# Mutations in a helical minibinder against a Pelotomaculum cupin domain protein

The site on this Pelotomaculum cupin domain protein is mostly loop, with aromatic rings and small nonpolar side chains set among charged ones. A binder must cover the nonpolar patches while accommodating the charges and exposed backbone.

Target sequence: MMSGDYHFVERILAGKIGYLGQEDLVVEDLEWYPHAKFKGVFQKNMVKGDTNGGKFSCHLVKIEDGFEIGDHIHEGRWELHEVVGGTGLGYMAGRKIVYEPGVTVVVPDSVEHKIVANRGDVYILAKFIPALI

Starting 67-residue minibinder: NLYRIVKRVHRPVQEKLYAQRDKILEAIEKTKSKKGKKALKKQLRRHDQIAEETVQAFPDLLDRLRQ

This is the structural model for those sequences.
Amino acid sequence: MMSGDYHFVERILAGKIGYLGQEDLVVEDLEWYPHAKFKGVFQKNMVKGDTNGGKFSCHLVKIEDGFEIGDHIHEGRWELHEVVGGTGLGYMAGRKIVYEPGVTVVVPDSVEHKIVANRGDVYILAKFIPALI
Amino acid sequence: NLYRIVKRVHRPVQEKLYAQRDKILEAIEKTKSKKGKKALKKQLRRHDQIAEETVQAFPDLLDRLRQ
């Protein structure tokens, strides 16, 4: 039984990742890996840098209810966050940004940011330029 | 198979790193001096770097071993 706020991520989870000259990846077959730093945060590695010369990576990130990606900086990497499920709160450079489906947030390199899930799980399609992995 | 073995090793390593991180955060919260907090925040950054270096290879390895 799924809530209305999770329709976008449901389509992503049921979808595929297409590659020129390679076999498609099925998103359901990708593993949820725990985040290296933040408890309660998991990611699927949708697009890894080895498919594109390290230019970018794309990760479906889940922040479980009651957890957060704490304040952090990725030096030398820009991030693009596309919210695809749930509702949460983002904090960046003294700004408070509501993370809800349809919101896109641009995080320049060296800008500290935090994301909190406190009203259910939050799903973000996070892109890193250059690739995180 | 090898995939399952590597996955079983990944989880305890990650939980240990989370626990160590929690202890540093608790110490930061309890410390009152600015100098003490600064030193602990440097320790946190070093911990986070080590955590990423230690576990960053697991998802890539697991993906390569998956069938």

All structures and effects on binding come from computer prediction, not measurement. Each candidate is made from, and compared with, the working design, meaning the best so far. Mutated positions always belong to the binder.

## Serine in place of Ala51, glutamine in place of Pro59, lysine in place of Arg66

In the second helix, Ala51 grazes target Ala36, Pro59 packs and backbone-bonds with target Tyr33, and Arg66 skims target Asp29 through Glu31. The candidate shows a predicted gain and becomes the working design.

Ser51 packs against target Ala36, and Gln59 keeps the proline's contacts while hydrogen-bonding to target Asn45. Lys66 bonds to the target's Asp29 backbone and forms a salt bridge with its Glu31. Together, these added contacts plausibly explain the gain.

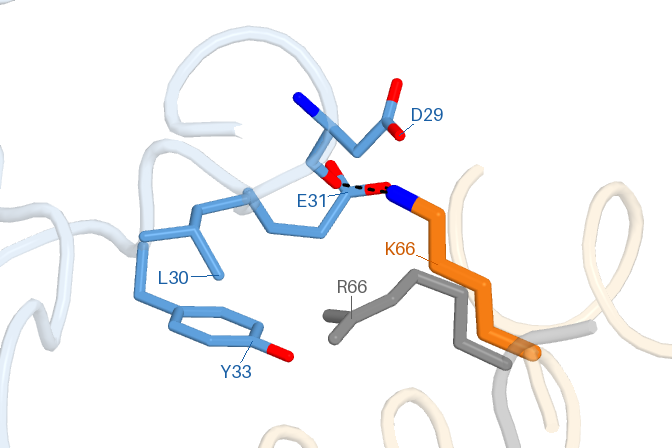
Lysine (orange) in place of binder Arg66 (gray), with target Asp29, Leu30, Glu31 and Tyr33 (blue). Throughout, dashed lines are the polar contacts of just the one model drawn; a bond that most other predictions lack is treated as absent in the text.

## Glutamate in place of Arg21, alanine in place of Val55

Arg21, in the first helix, lies against target Lys37, and Val55, in the second, against target Ala36. This pair is predicted to bind much more weakly and is dropped.

Both replacements keep those partners, but binder Ser51 loses target Ala36. Thinner packing there may contribute, and Glu21 forms no compensating salt bridge.

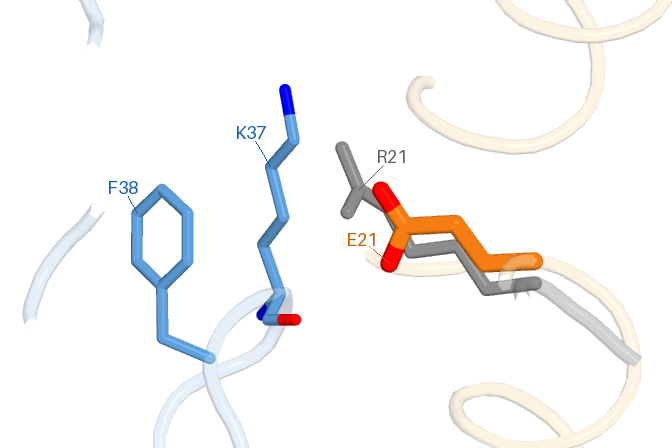
Glutamate in place of Arg21, with target Lys37 and Phe38.

## Serine in place of Asn1, methionine in place of Gln14

Terminal Asn1 has no stable target contact. Gln14, in the first helix, rests on target Pro34 and hydrogen-bonds to the target's Ala36 backbone. The combination is computed to be favorable and is kept.

Ser1 remains unengaged, while Met14 gives up the hydrogen bond and packs on both target residues. A flexible nonpolar chain may suit this patch, although its effect is not isolated.

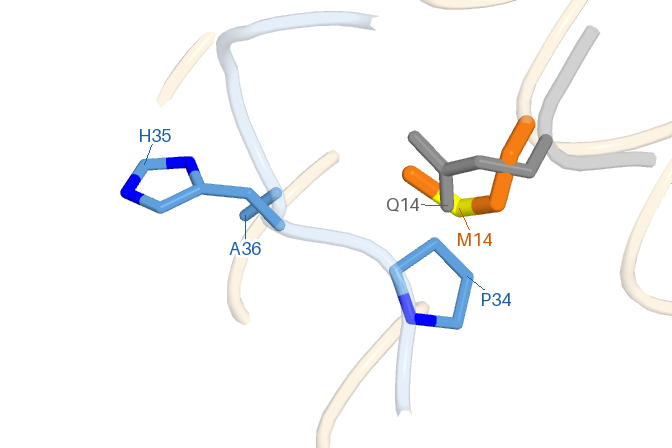
Methionine in place of Gln14, with target Pro34, His35 and Ala36.

## Glutamate in place of His10, leucine in place of Gln56

His10 sits against target Pro34, and Gln56 brushes target Ile133. These mutations are predicted to boost binding and carry forward.

Glu10 and Leu56 make essentially the same contacts as before, leaving the gain unexplained.

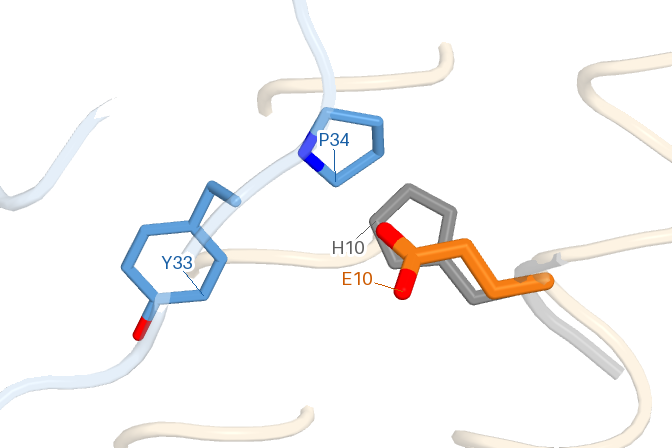
Glutamate in place of His10, with target Tyr33 and Pro34.

## Glutamine in place of Met14, glycine in place of Gln59

Met14 covers target Pro34 and Ala36, while Gln59 engages target Tyr33 and Asn45. The result is a large predicted loss, so the working design stands.

Gln14 reaches only target Pro34, and Gly59 barely meets target Tyr33 and cannot supply the side-chain hydrogen bond. Both helices appear to lose grip, and glycine may also destabilize the second.

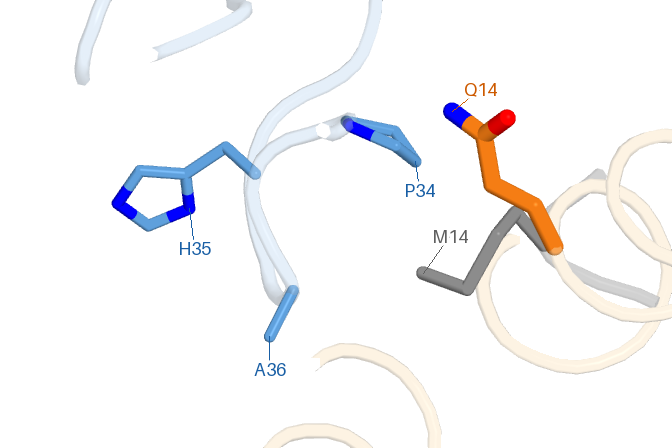
Glutamine in place of Met14, with target Pro34, His35 and Ala36.

## Arginine in place of Tyr3, aspartate in place of Glu10, isoleucine in place of Val55 and Leu56

Tyr3 packs and hydrogen-bonds with target Glu31. Glu10 contacts target Pro34, Val55 contacts target Ala36, and Leu56 skims target Ile133. The candidate is computed to be strongly unfavorable and is rejected.

Arg3 pairs with target Glu31, Asp10 keeps target Pro34, Ile55 extends to it, and Ile56 disengages. Binder Lys66 loses its salt bridge and backbone bond, suggesting that the new contacts displace existing ones.

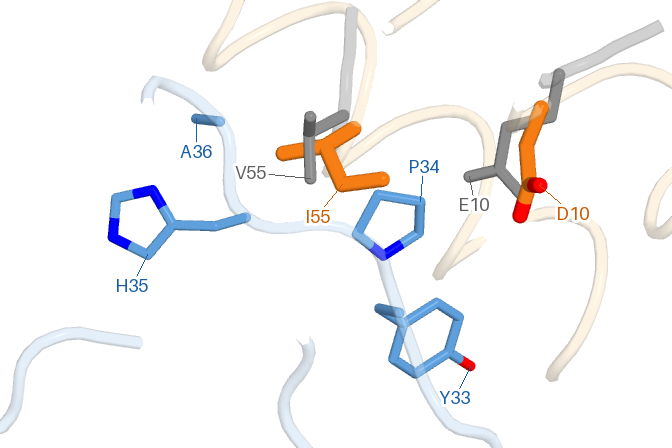
Isoleucine in place of Val55 and aspartate in place of Glu10, with target Tyr33 through Ala36.

## Tyrosine in place of Lys7, leucine in place of Glu15, alanine in place of Glu52, glutamate in place of Gln59

Lys7 and Glu15 form salt bridges from the first helix to target Glu31 and Lys39, respectively. Glu52 touches target Ala36, and Gln59 engages target Tyr33 and Asn45. The set is predicted to diminish binding sharply and is discarded.

No reliable pose emerges, so new contacts are unknown. Removing charge pairs is a possible cause.

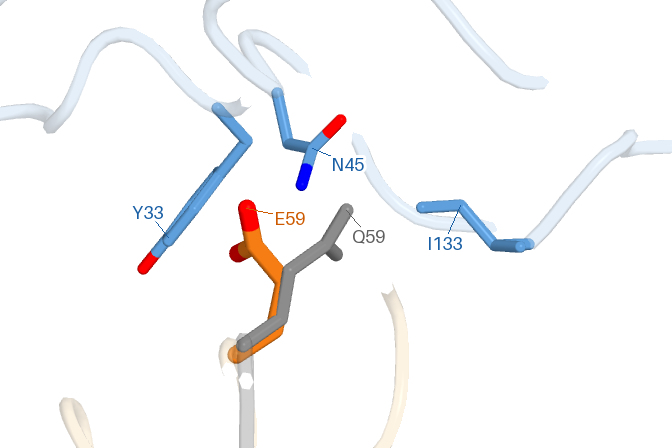
Glutamate in place of Gln59, overlaid on the earlier pose, with target Tyr33, Asn45 and Ile133.

## Aspartate in place of Arg21, alanine in place of Ser51

Arg21 packs against target Lys37 despite their shared positive charge, and Ser51 meets target Ala36. This candidate is predicted to bind more weakly and is not retained.

Asp21 gains a salt bridge to target Lys37, and Ala51 keeps the serine's contact. These contacts do not explain the loss, but charge matching evidently does not guarantee a predicted gain.

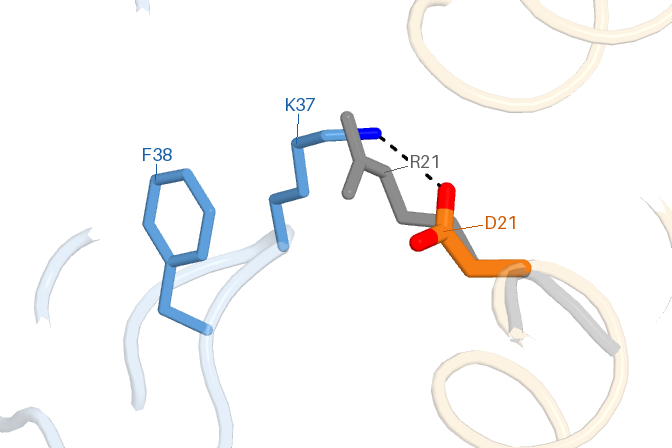
Aspartate in place of Arg21, with target Lys37 and Phe38.

## Valine in place of Arg21, phenylalanine in place of Leu56

Arg21 runs alongside target Lys37, while Leu56 only grazes target Ile133. A large predicted loss follows, and neither mutation is kept.

Phe56 packs on target Ile133, but Val21 has no stable partner. Arginine's long chain may matter more than its charge, though it is never replaced alone.

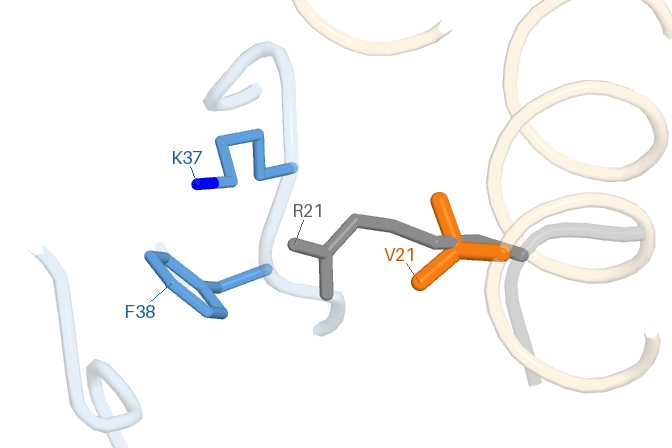
Valine in place of Arg21, with target Lys37 and Phe38.

## Threonine in place of Lys7, glycine in place of Met14

Lys7 pairs with target Glu31, and Met14 covers target Pro34 and Ala36. The candidate is predicted to bind far more weakly and is set aside.

Neither replacement holds a target contact, and binder Glu10 and Ser51 also lose their packing. New contacts elsewhere suggest a shifted pose that compensates poorly.

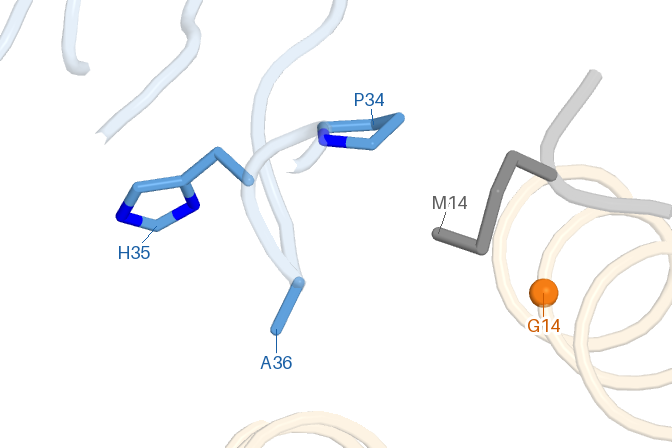
Glycine in place of Met14, with target Pro34, His35 and Ala36.

## Lysine in place of Tyr18, tyrosine in place of Leu56, phenylalanine in place of Leu62

Tyr18, in the first helix, hydrogen-bonds to the target's His35 backbone and packs along its Lys37, Phe38 and Lys39. Leu56 brushes target Ile133, and Leu62 rests on target Tyr33. The mutations are computed to be highly unfavorable and are dropped.

The pose is uncertain. Losing the tyrosine's broad contact could be costly, as could crowding from the new rings.

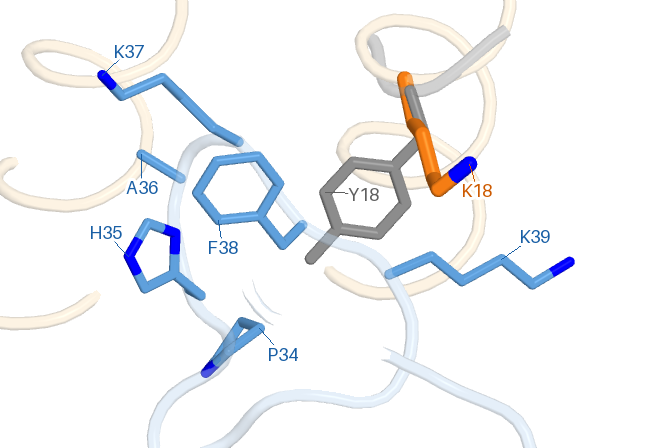
Lysine in place of Tyr18, overlaid on the earlier pose, with target Pro34 through Lys39.

## Valine in place of Met14 and Asp48, threonine in place of Ser51

Met14 and Ser51 both contact target Ala36, with Met14 also reaching target Pro34. Asp48 lies against target Lys37. The predicted loss is large, and the working design is unchanged.

No dependable pose is found. All three replacements branch close to the backbone, which may strain the helices or fit poorly around the target loop.

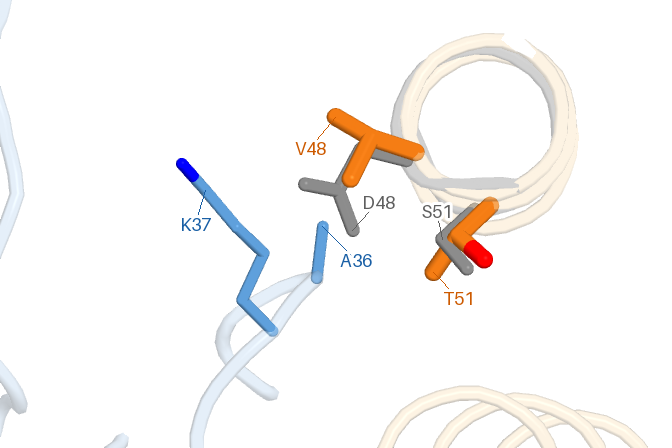
Valine in place of Asp48 and threonine in place of Ser51, overlaid on the earlier pose, with target Ala36 and Lys37.

## Isoleucine in place of Leu62, glutamate in place of Asp63

Late in the second helix, Leu62 packs on target Tyr33, while Asp63 hydrogen-bonds to it and pairs with target Lys48. This candidate is predicted to bind more tightly and becomes the working design.

Ile62 additionally reaches target Glu31. Glu63 keeps the hydrogen bond and trades the salt bridge for packing on target Tyr33. Fuller coverage around this ring may account for the gain.

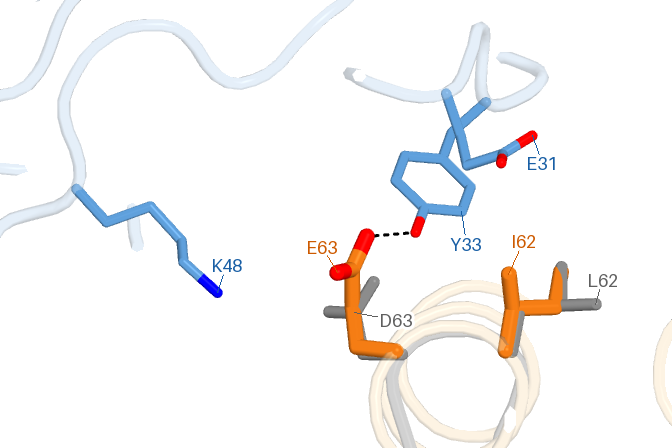
Isoleucine in place of Leu62 and glutamate in place of Asp63, with target Glu31, Tyr33 and Lys48.

## Glutamine in place of Tyr18, isoleucine in place of Glu52, leucine in place of Val55, methionine in place of Gln59

Tyr18 engages the target's His35 backbone and Lys37 through Lys39. Glu52 and Val55 contact target Ala36, and Gln59 meets target Tyr33 and Asn45. The set is predicted to diminish binding greatly and is rejected.

The complex cannot be modelled with confidence. Loss of the aromatic ring and of the bond to target Asn45 may both contribute.

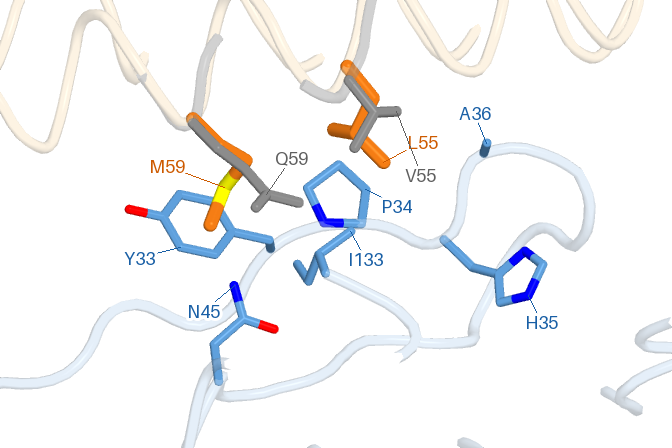
Methionine in place of Gln59 and leucine in place of Val55, overlaid on the earlier pose, with target Tyr33 through Ala36, Asn45 and Ile133.

## Valine in place of Tyr3, aspartate in place of Glu15 and Glu53, glutamate in place of Gln43

Tyr3 hydrogen-bonds to target Glu31, Glu15 pairs with target Lys39, and Gln43 and Glu53 lack stable target contacts. The outcome is a predicted gain, and all four mutations carry forward.

Val3 and Asp15 only graze the former partners, while Glu43 and Asp53 stay unengaged. Binder Lys7 now packs on target Glu31, but Met14 and Ile62 lose some packing. The contacts offer no clear explanation.

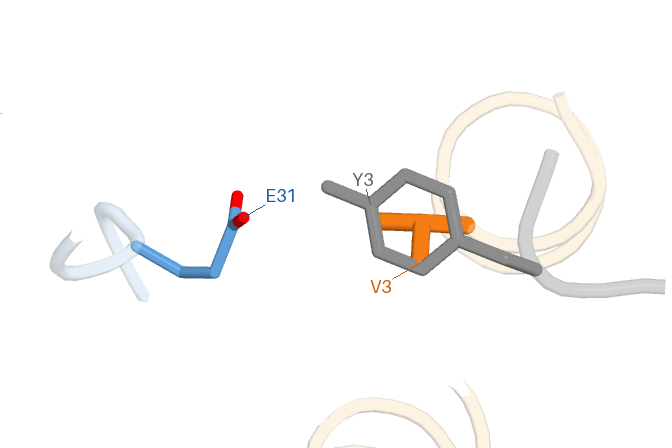
Valine in place of Tyr3, with target Glu31.

## Tyrosine in place of Asp15, arginine in place of Glu52

Asp15 skims target Lys39, and Glu52 rests on target Ala36. Predicted binding is essentially unchanged, so the working design stays.

Tyr15 packs against target Lys39, while Arg52 loosens the contact with target Ala36. The effects may cancel, or both may be small.

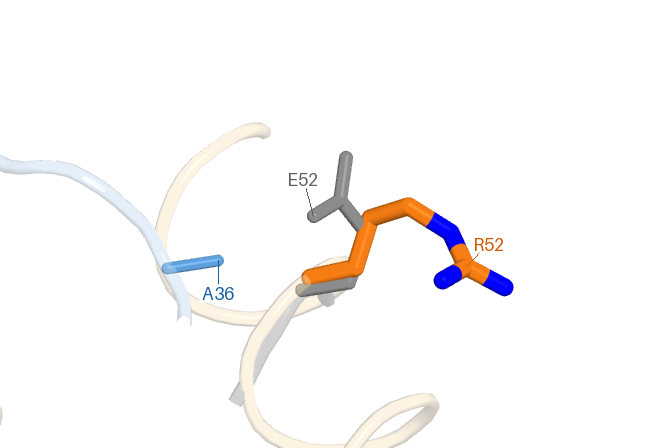
Arginine in place of Glu52, with target Ala36.

## The final design and what the target favors

The best design is the candidate that introduced Val3, Asp15, Glu43 and Asp53. It has a confidently modelled interface and is predicted to bind much more tightly than the starting design.

Final sequence: SLVRIVKRVERPVMDKLYAQRDKILEAIEKTKSKKGKKALKKELRRHDQISEDTVLAFQDLIERLKQ

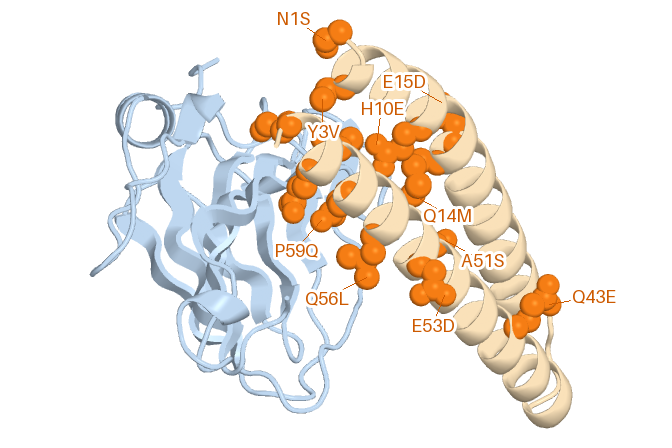
The final complex, with the target pale blue, the binder pale orange and side chains that differ from the start as orange spheres.

Because mutations came in groups, preferences at individual positions remain inferences. In the binder's first helix, the predictions favor lysine at 7 for target Glu31, glutamate at 10 over target Pro34, and flexible, nonpolar methionine at 14 over target Ala36. They also favor tyrosine at 18, packing along the loop and bonding to its backbone, and long arginine at 21 beside target Lys37.

In the second helix, they favor Asp48 against target Lys37, compact Ser51 and Val55 around target Ala36, and Gln59, Ile62 and Glu63 around target Tyr33. Gln59 also hydrogen-bonds to target Asn45, and Lys66 supplies positive charge for target Glu31. Binder positions 3 and 15 appear more tolerant.

The predictions argue against glycine at 14 or 59, replacing Lys7 or Tyr18, resizing Val55, and shortening Arg21, even to gain a salt bridge.